Q: A methionine on one helix of cytidylate kinase sits among the nonpolar side chains of a designed minibinder. What can mutations in the binder teach us about the site around it?

The target sequence: MRVTISGPIGSGKSTVGKQLAARLSYKFISGGVFFRSLAKDHGMSIEEFNVYAESRPEIDEKQDKMILDFLRDNDNIVLESRLAGWLCVRNGLEAFKIFLNASFNTRVQRVSYRDQNQKTSDMVKVREESEYLRYMKFYGIDYSLTGIYDLVIDTDTLSVEDVVNKIYESIKGKDLC

The starting binder: GLIKIWASFLNSVSNDMSRSEMRRQFREFLKKYARENGIDFTDEDINLLVLFFFPPDVDDDDPEFFEIVSDLYDRLDQ

Predicted structure:
């Protein structure tokens, strides 16, 4: 089956996704792989390709199409993606859609370069505001709304192992493996 | 700091702007902001700031970007 993992900055999506994929014997994919693949095809670094894409809206459109085509053409995957769960709903694709959540303070701690100072908190706030603007404006998605997800987990007090166990048992309980 | 810069940019954003155009406009905004405030950003510094606000890996939540921008944040807050 298809599994998608979404959540805000610092919710643990990648770490949980990798461990879940290993437990299911599924392939793990980070959503970033699609833009990195396009950069490689153009012989550019990520930084060079990001500049290159600034005047070429067709690159953004191609990235979006690659995500959707990947979801259509593949099975037994765990895809870490803010967008993939919504793409599945909008295109009638079956997936087990997971949303990982955590409080702002927890998420700041997880992405902190040093301690929990005002600089790290400001950086997380700005990055999240940019994300909400982009998803709302370009996709018509309010990323904070969780109604589409099959499982929503608050990770504040849970270890990565606890979160993975919770997901695995939910999947096994539905006989979806 | 970053909050003030982002708020100033948001006031300049058009409702009919594409994703690629918004990234380009943010680059030009950063160049203007640096010039007006006497900040000596290289092209690489500007590229890193654009990457932080508009990451090309839309679904990639890598803390490494926060490390990269941390040193540039101090220069913006002068």
């Amino acid at each position: 089956m298809r599994v998608t993992i979404s959540g805000p900055i610092g919710s643990g999506k990648s770490t949980v996704g990798k461990q879940l994929a290993a437990r299911l014997s599924y392939k793990f994919i980070s959503g970033g792989v699609f833009f990195r693949s396009l950069a490689k095809d153009h012989g550019m670094s990520i930084e060079e390709f990001n500049v290159y894409a600034e005047s070429r809206p067709e690159i953004d459109e191609k990235q979006d199409k690659m995500i959707l085509d990947f979801l259509r053409d593949n099975d037994n995957i765990v895809l870490e993606s803010r967008l993939a769960g919504w793409l599945c709903v909008r295109n009638g694709l079956e997936a087990f859609k997971i949303f990982l959540n955590a409080s702002f303070n927890t998420r700041v701690q997880r992405v902190s370069y040093r301690d929990q100072n005002q600089k790290t908190s400001d950086m997380v706030k700005v990055r999240e505001e940019s994300e909400y603007l982009r998803y709302m404006k370009f996709y018509g998605i309010d990323y904070s709304l969780t109604g589409i997800y099959d499982l929503v987990i608050d990770t504040d007090t849970l270890s990565v192992e606890d979160v993975v166990n919770k997901i695995y048992e939910s999947i096994k309980g539905k006989d979806l493996c | 700091g970053l909050i003030k810069i982002w708020a100033s940019f948001l006031n300049s954003v058009s409702n009919d702007m594409s994703r690629s155009e918004m990234r380009r406009q943010f680059r030009e905004f950063l160049k203007k902001y640096a010039r007006e405030n006497g900040i000596d950003f290289t092209d690489e510094d500007i590229n890193l700031l654009v990457l932080f606000f508009f990451p090309p890996d839309v679904d990639d939540d890598d803390p490494e970007f926060f490390e990269i921008v941390s040193d540039l944040y101090d220069r913006l807050d002068q």

A: They can suggest what chemistry each part of it prefers, though every structure and binding outcome here is computed, not measured. That methionine is the target's M123, and the binder's L2, F52, F66 and V69 rest against it. The binder's second helix lies near the target's acidic E54 and D60, and the loop after its third helix reaches toward the target's K13.

Q: Does R23A/P55V improve predicted complementarity with the target?

A: No, predicted binding worsens, so the starting design stays. In the binder's second helix, R23 forms a salt bridge with the target's D60 and a hydrogen bond to the backbone of target A53. Alanine can make neither, keeping only contact with target E54. In the loop, valine at 55 leans on the target's F35, whereas proline meets the target's R127. Removing a positive charge from an acidic patch is a plausible cost, but either mutation could be responsible.

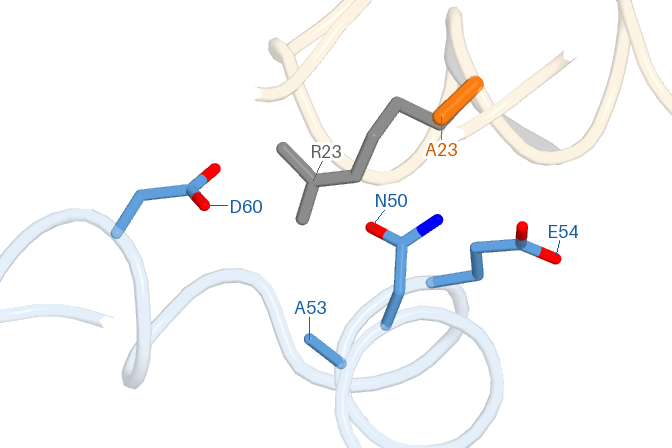
R23A, with the old side chain in gray, the new one in orange, and the target's N50, A53, E54 and D60 in blue. These views use one predicted model apiece and draw its polar contacts as dashes; the discussion ignores those that don't recur across predictions.

Q: Would R19Q/Y73F be a step backward for this binder?

A: No, it is a predicted step forward and becomes the best design so far. Glutamine at 19, in the second helix, gives up arginine's salt bridges to the target's D60 and D64, stays against target F138 and hydrogen-bonds to target R134. In the fourth helix, losing the hydroxyl at 73 ends a hydrogen bond to target D122, and the ring shifts from target K119 to M123. A nonpolar ring should suit that methionine, though the credit belongs to the pair.

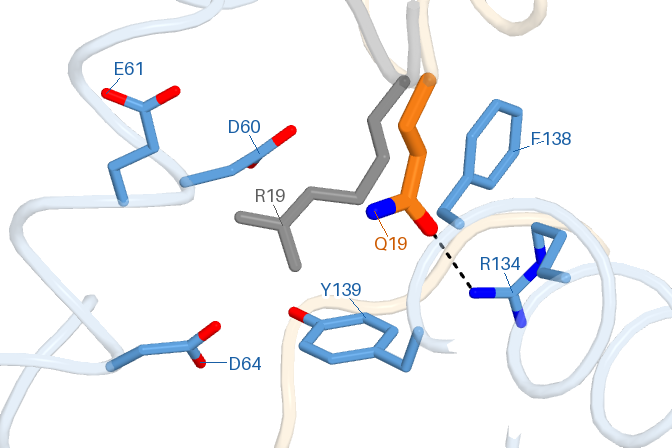
R19Q beside the target's D60, D64, R134, F138 and Y139.

Q: Which better describes S20A/D61L: a stronger binder than the best design so far, or a weaker one?

A: A stronger one in the prediction, and both mutations are carried forward. Alanine at 20 loses serine's hydrogen bond to the backbone of target E54 but still nestles against E54 and P57. In the loop, leucine at 61 trades aspartate's salt bridges with target K13 and R82 for light contact with the target's I9, V111 and R127. Polar groups pay a price for leaving water, so these bonds may have been worth little, but the contacts alone do not explain the gain.

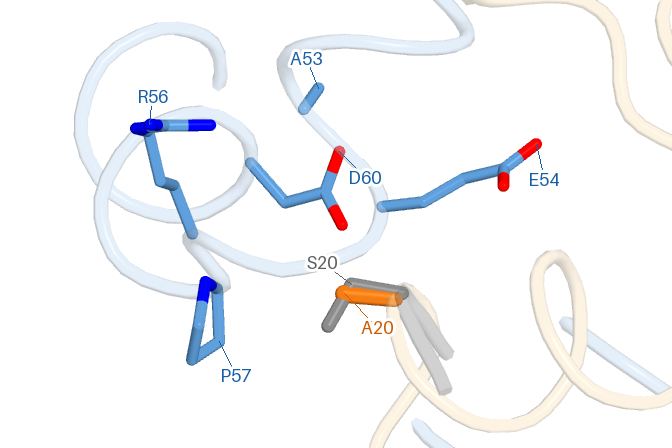
S20A near the target's A53, E54, P57 and D60.

Q: True or false: S18T/F53V makes this a weaker binder of the target.

A: False, it is predicted to become stronger, and this candidate is now the best design so far. Serine at 18, just before the second helix, only grazes the target's P57, while threonine, with its extra methyl group, settles against it. Valine at 53, in the third helix, keeps phenylalanine's contact with target V126 and the backbone hydrogen bond to target S130, so the large ring seems unnecessary. Elsewhere, the binder's W6 gains a hydrogen bond to target E129.

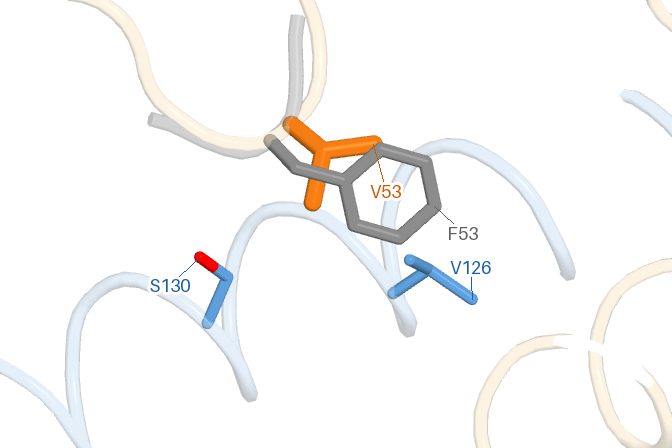
F53V beside the target's V126 and S130.

Q: Does I3R/D74E show enhanced affinity over the best design so far?

A: No, predicted affinity is comparable, and neither mutation is kept. In the first helix, I3 lies against the target's D122 and K125. Arginine makes a salt bridge with the aspartate but brings positive charge close to the lysine, and those effects may cancel. Glutamate at 74, in the fourth helix, preserves aspartate's salt bridge to target K119.

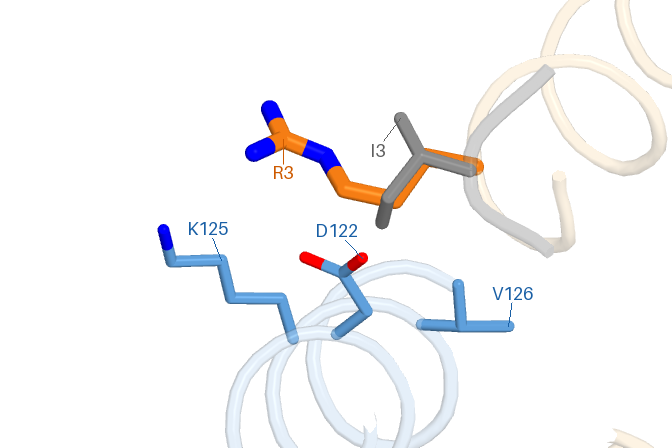
I3R near the target's D122, K125 and V126.

Q: What is the net effect on binding of W6F/F52Y?

A: No net effect is predicted, so the pair is set aside. Phenylalanine at 6, in the first helix, loses tryptophan's hydrogen bond to target E129 but still covers the target's V126 and S130. Tyrosine at 52, in the third helix, stays against target M123 and R127 and adds hydrogen bonds with both. Each position remains aromatic, which may matter more than the polar details.

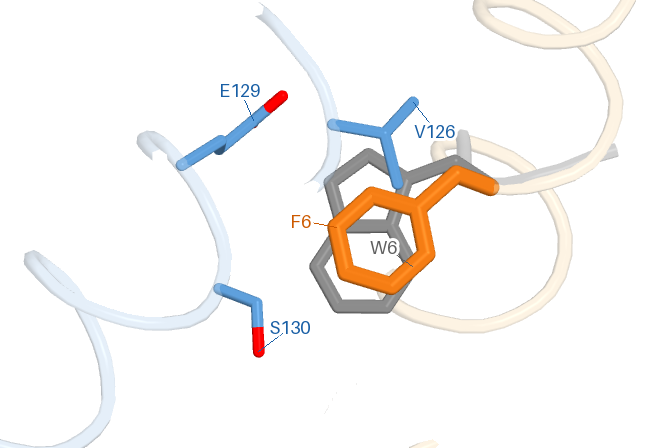
W6F against the target's V126, E129 and S130.

Q: Does P55G/D74E give a better fit to the target?

A: No, modelled binding is essentially unchanged, and the candidate is not adopted. Glycine has no side chain to replace proline's packing against target R127, but its backbone hydrogen-bonds to that arginine, perhaps compensating. Glutamate at 74 this time only brushes target K119, without the salt bridge, which suggests that this ion pair is dispensable.

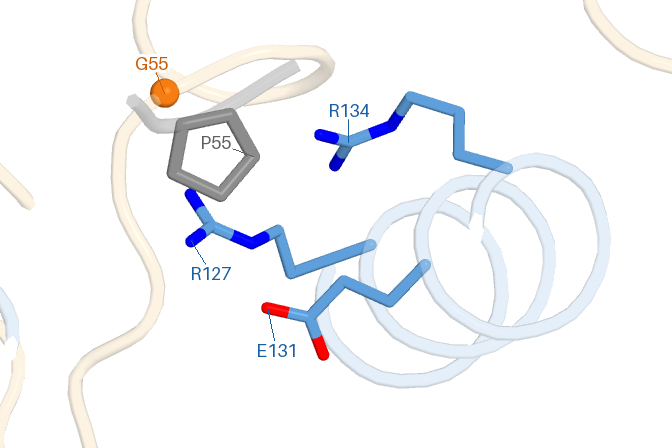
P55G near the target's R127, E131 and R134.

Q: Would M17F/D74N set the binder back?

A: No, the prediction is more like standing still, so the best design so far remains. Position 17, in the loop before the second helix, hardly reaches the target's K137 and F138 as either methionine or phenylalanine. Neutral asparagine at 74 loses the salt bridge and most of the contact with target K119, again with no evident penalty.

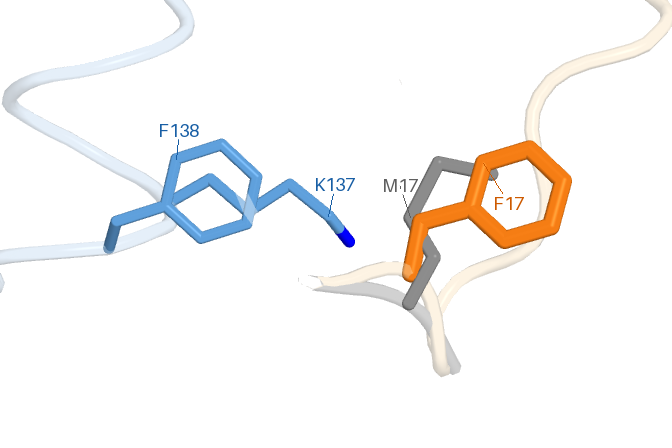
M17F near the target's K137 and F138.

Q: Is A20T/F66L a stronger or a weaker binder than the best design so far?

A: A weaker one, by prediction, and it is dropped. In the fourth helix, F66 spans the target's V111, S112, T120 and M123, whereas the smaller leucine reaches only V111. Threonine at 20 adds contact with target S55, but its binder neighbors lose ground: T18 leaves target P57, and Q19 switches its hydrogen bond from target Y139 to D60. Lost aromatic packing and crowding at 20 are both reasonable explanations.

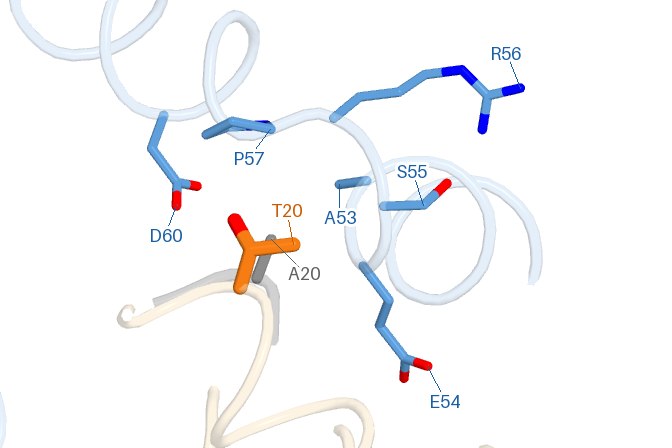
A20T beside the target's E54, S55, P57 and D60.

Q: True or false: P63A/D74N weakens binding.

A: True, predicted binding weakens, and neither mutation is retained. Alanine at 63, early in the fourth helix, touches the target's Y113 just as proline does. Asparagine at 74 still touches target K119 but lacks the salt bridge. Since D74N was tolerated alongside M17F, suspicion falls on P63A, although the contacts show no clear cause.

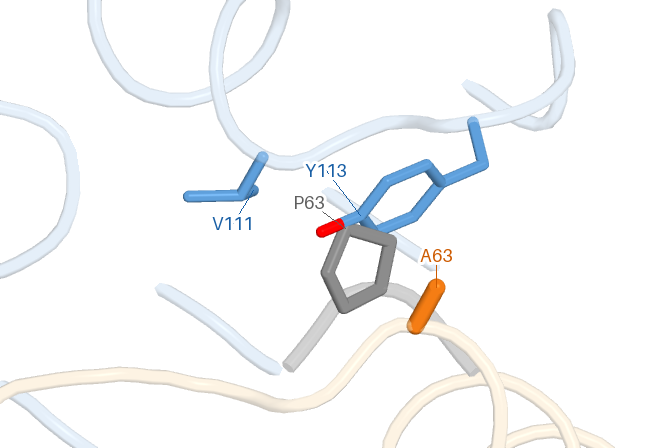
P63A near the target's V111 and Y113.

Q: Does L51F/P63Y raise affinity above that of the best design so far?

A: No, computed affinity is comparable, so nothing is carried forward. Phenylalanine at 51, in the third helix, extends leucine's contact with target I46 to E47 and N50. Tyrosine at 63 stays on target Y113, reaches target V111 and hydrogen-bonds to the backbone of target R110. Meanwhile, the binder's D60 and L61 lose contact with the target's S14 and I9, respectively, which may offset the additions. Proline is evidently not the only workable residue at 63.

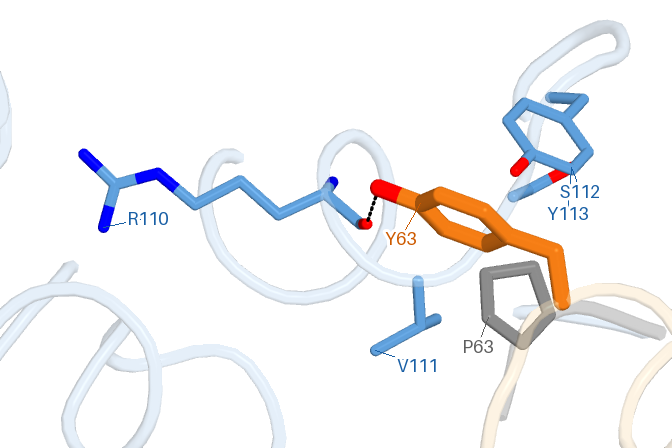
P63Y beside the target's R110, V111 and Y113.

Q: What does E21D/V58I do to binding overall?

A: It has no net effect in the model and is left behind. Position 21, in the second helix, merely skims target E54 with either acidic side chain. In the loop, V58 rests on the target's S81 and R82, while the larger isoleucine leaves them and only grazes target R127. Valine's contacts there may contribute little.

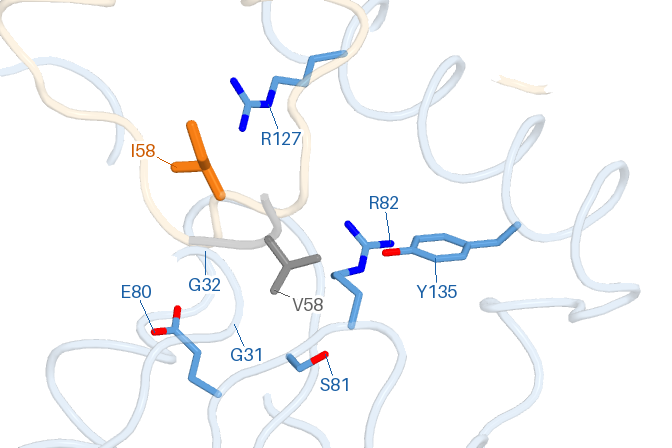
V58I near the target's S81, R82 and R127.

Q: Does E67P/S70A improve complementarity at the interface?

A: No, binding is predicted to worsen, and both mutations are discarded. In the fourth helix, proline at 67 keeps contact with target Y113 but loses glutamate's salt bridge to target R114. Alanine at 70 stays on target M123 but loses serine's hydrogen bonding to target K119. Proline can also distort a helix, which might explain why the binder's P63 slips off target Y113 and its F66 off target T120.

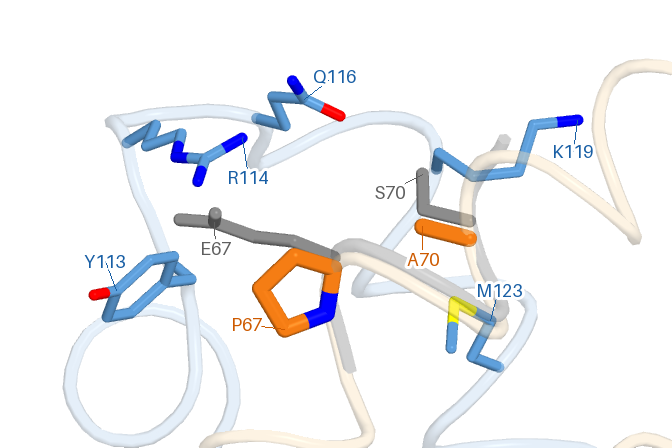
S70A and E67P beside the target's Y113, R114, K119 and M123.

Q: Would T18W/N47M be a step backward?

A: Yes, expected binding worsens, so the best design so far stands. Tryptophan at 18 meets the same target P57 as threonine, finding no new partner for its bulk. Methionine at 47, in the third helix, lies against the target's E47 and V51, where asparagine only brushes V51. The binder's F54 also loses its packing on target R134. The larger side chains may disturb the fit, but the contacts do not settle the cause.

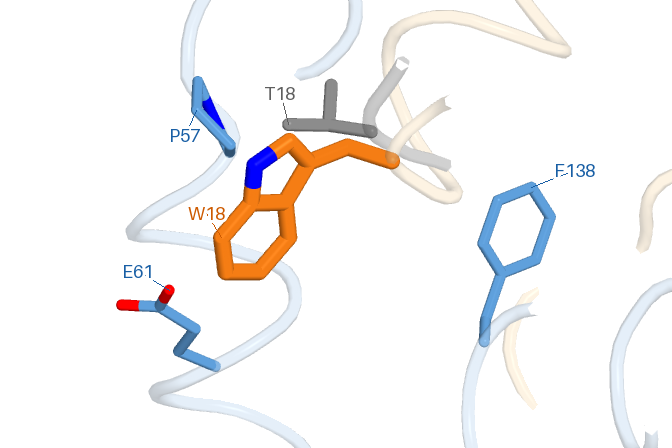
T18W near the target's P57, E61 and F138.

Q: Which describes L48V/F52V, a stronger binder or a weaker one?

A: A far weaker one in the prediction, and it is not kept. Both mutations shrink side chains in the third helix. Valine at 48 hardly reaches the target's E47, on which leucine rests. Valine at 52 still touches target M123 but loses R127, and the binder's L2 also comes away from M123. As tyrosine was tolerated at 52, the missing ring is a likely factor. Valine also favors helices less than leucine, so L48V may share the blame.

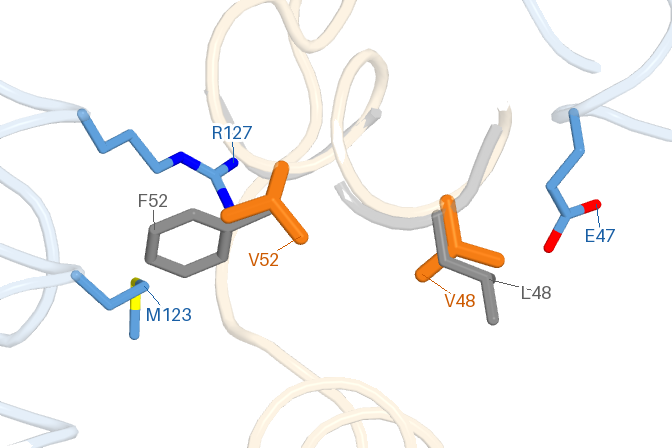
F52V and L48V beside the target's E47, M123 and R127.

Q: Which design is best overall?

A: The one carrying S18T/R19Q/S20A/F53V/D61L/Y73F. Its predicted binding is far better than the starting design's, and its interface is modelled with confidence.

Its sequence: GLIKIWASFLNSVSNDMTQAEMRRQFREFLKKYARENGIDFTDEDINLLVLFVFPPDVDDLDPEFFEIVSDLFDRLDQ

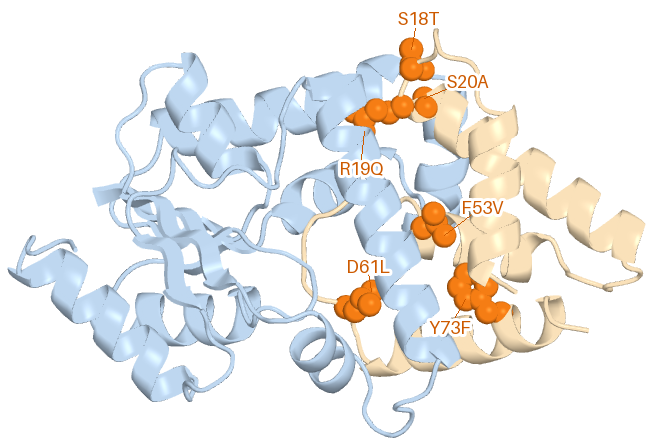
The whole final complex, with the target in pale blue, the binder in pale orange and the side chains that differ from the start as orange spheres.

Q: So what does this target want from a binder?

A: The predictions favor nonpolar cover around the target's M123 and V126: aromatic rings at binder positions 6, 52, 66 and 73, supported by L2, V53 and V69. Near the target's P57 and F138, they favor a compact T18 and A20 with a neutral Q19, and near the target's I9, a leucine at 61. The polar groups that appear worth keeping are the binder's R23, facing target D60, and its E67 and S70, facing target R114 and K119. The charge at 74 seems optional.

The predictions argue against shrinking the binder's L48, F52 or F66, putting alanine at 63 or proline at 67, or adding bulk at 18, 20 or 47. Because the mutations come in pairs, each preference is an inference. Across the candidates, preserving the fit around the target's methionine looks more useful than simply adding salt bridges or larger side chains.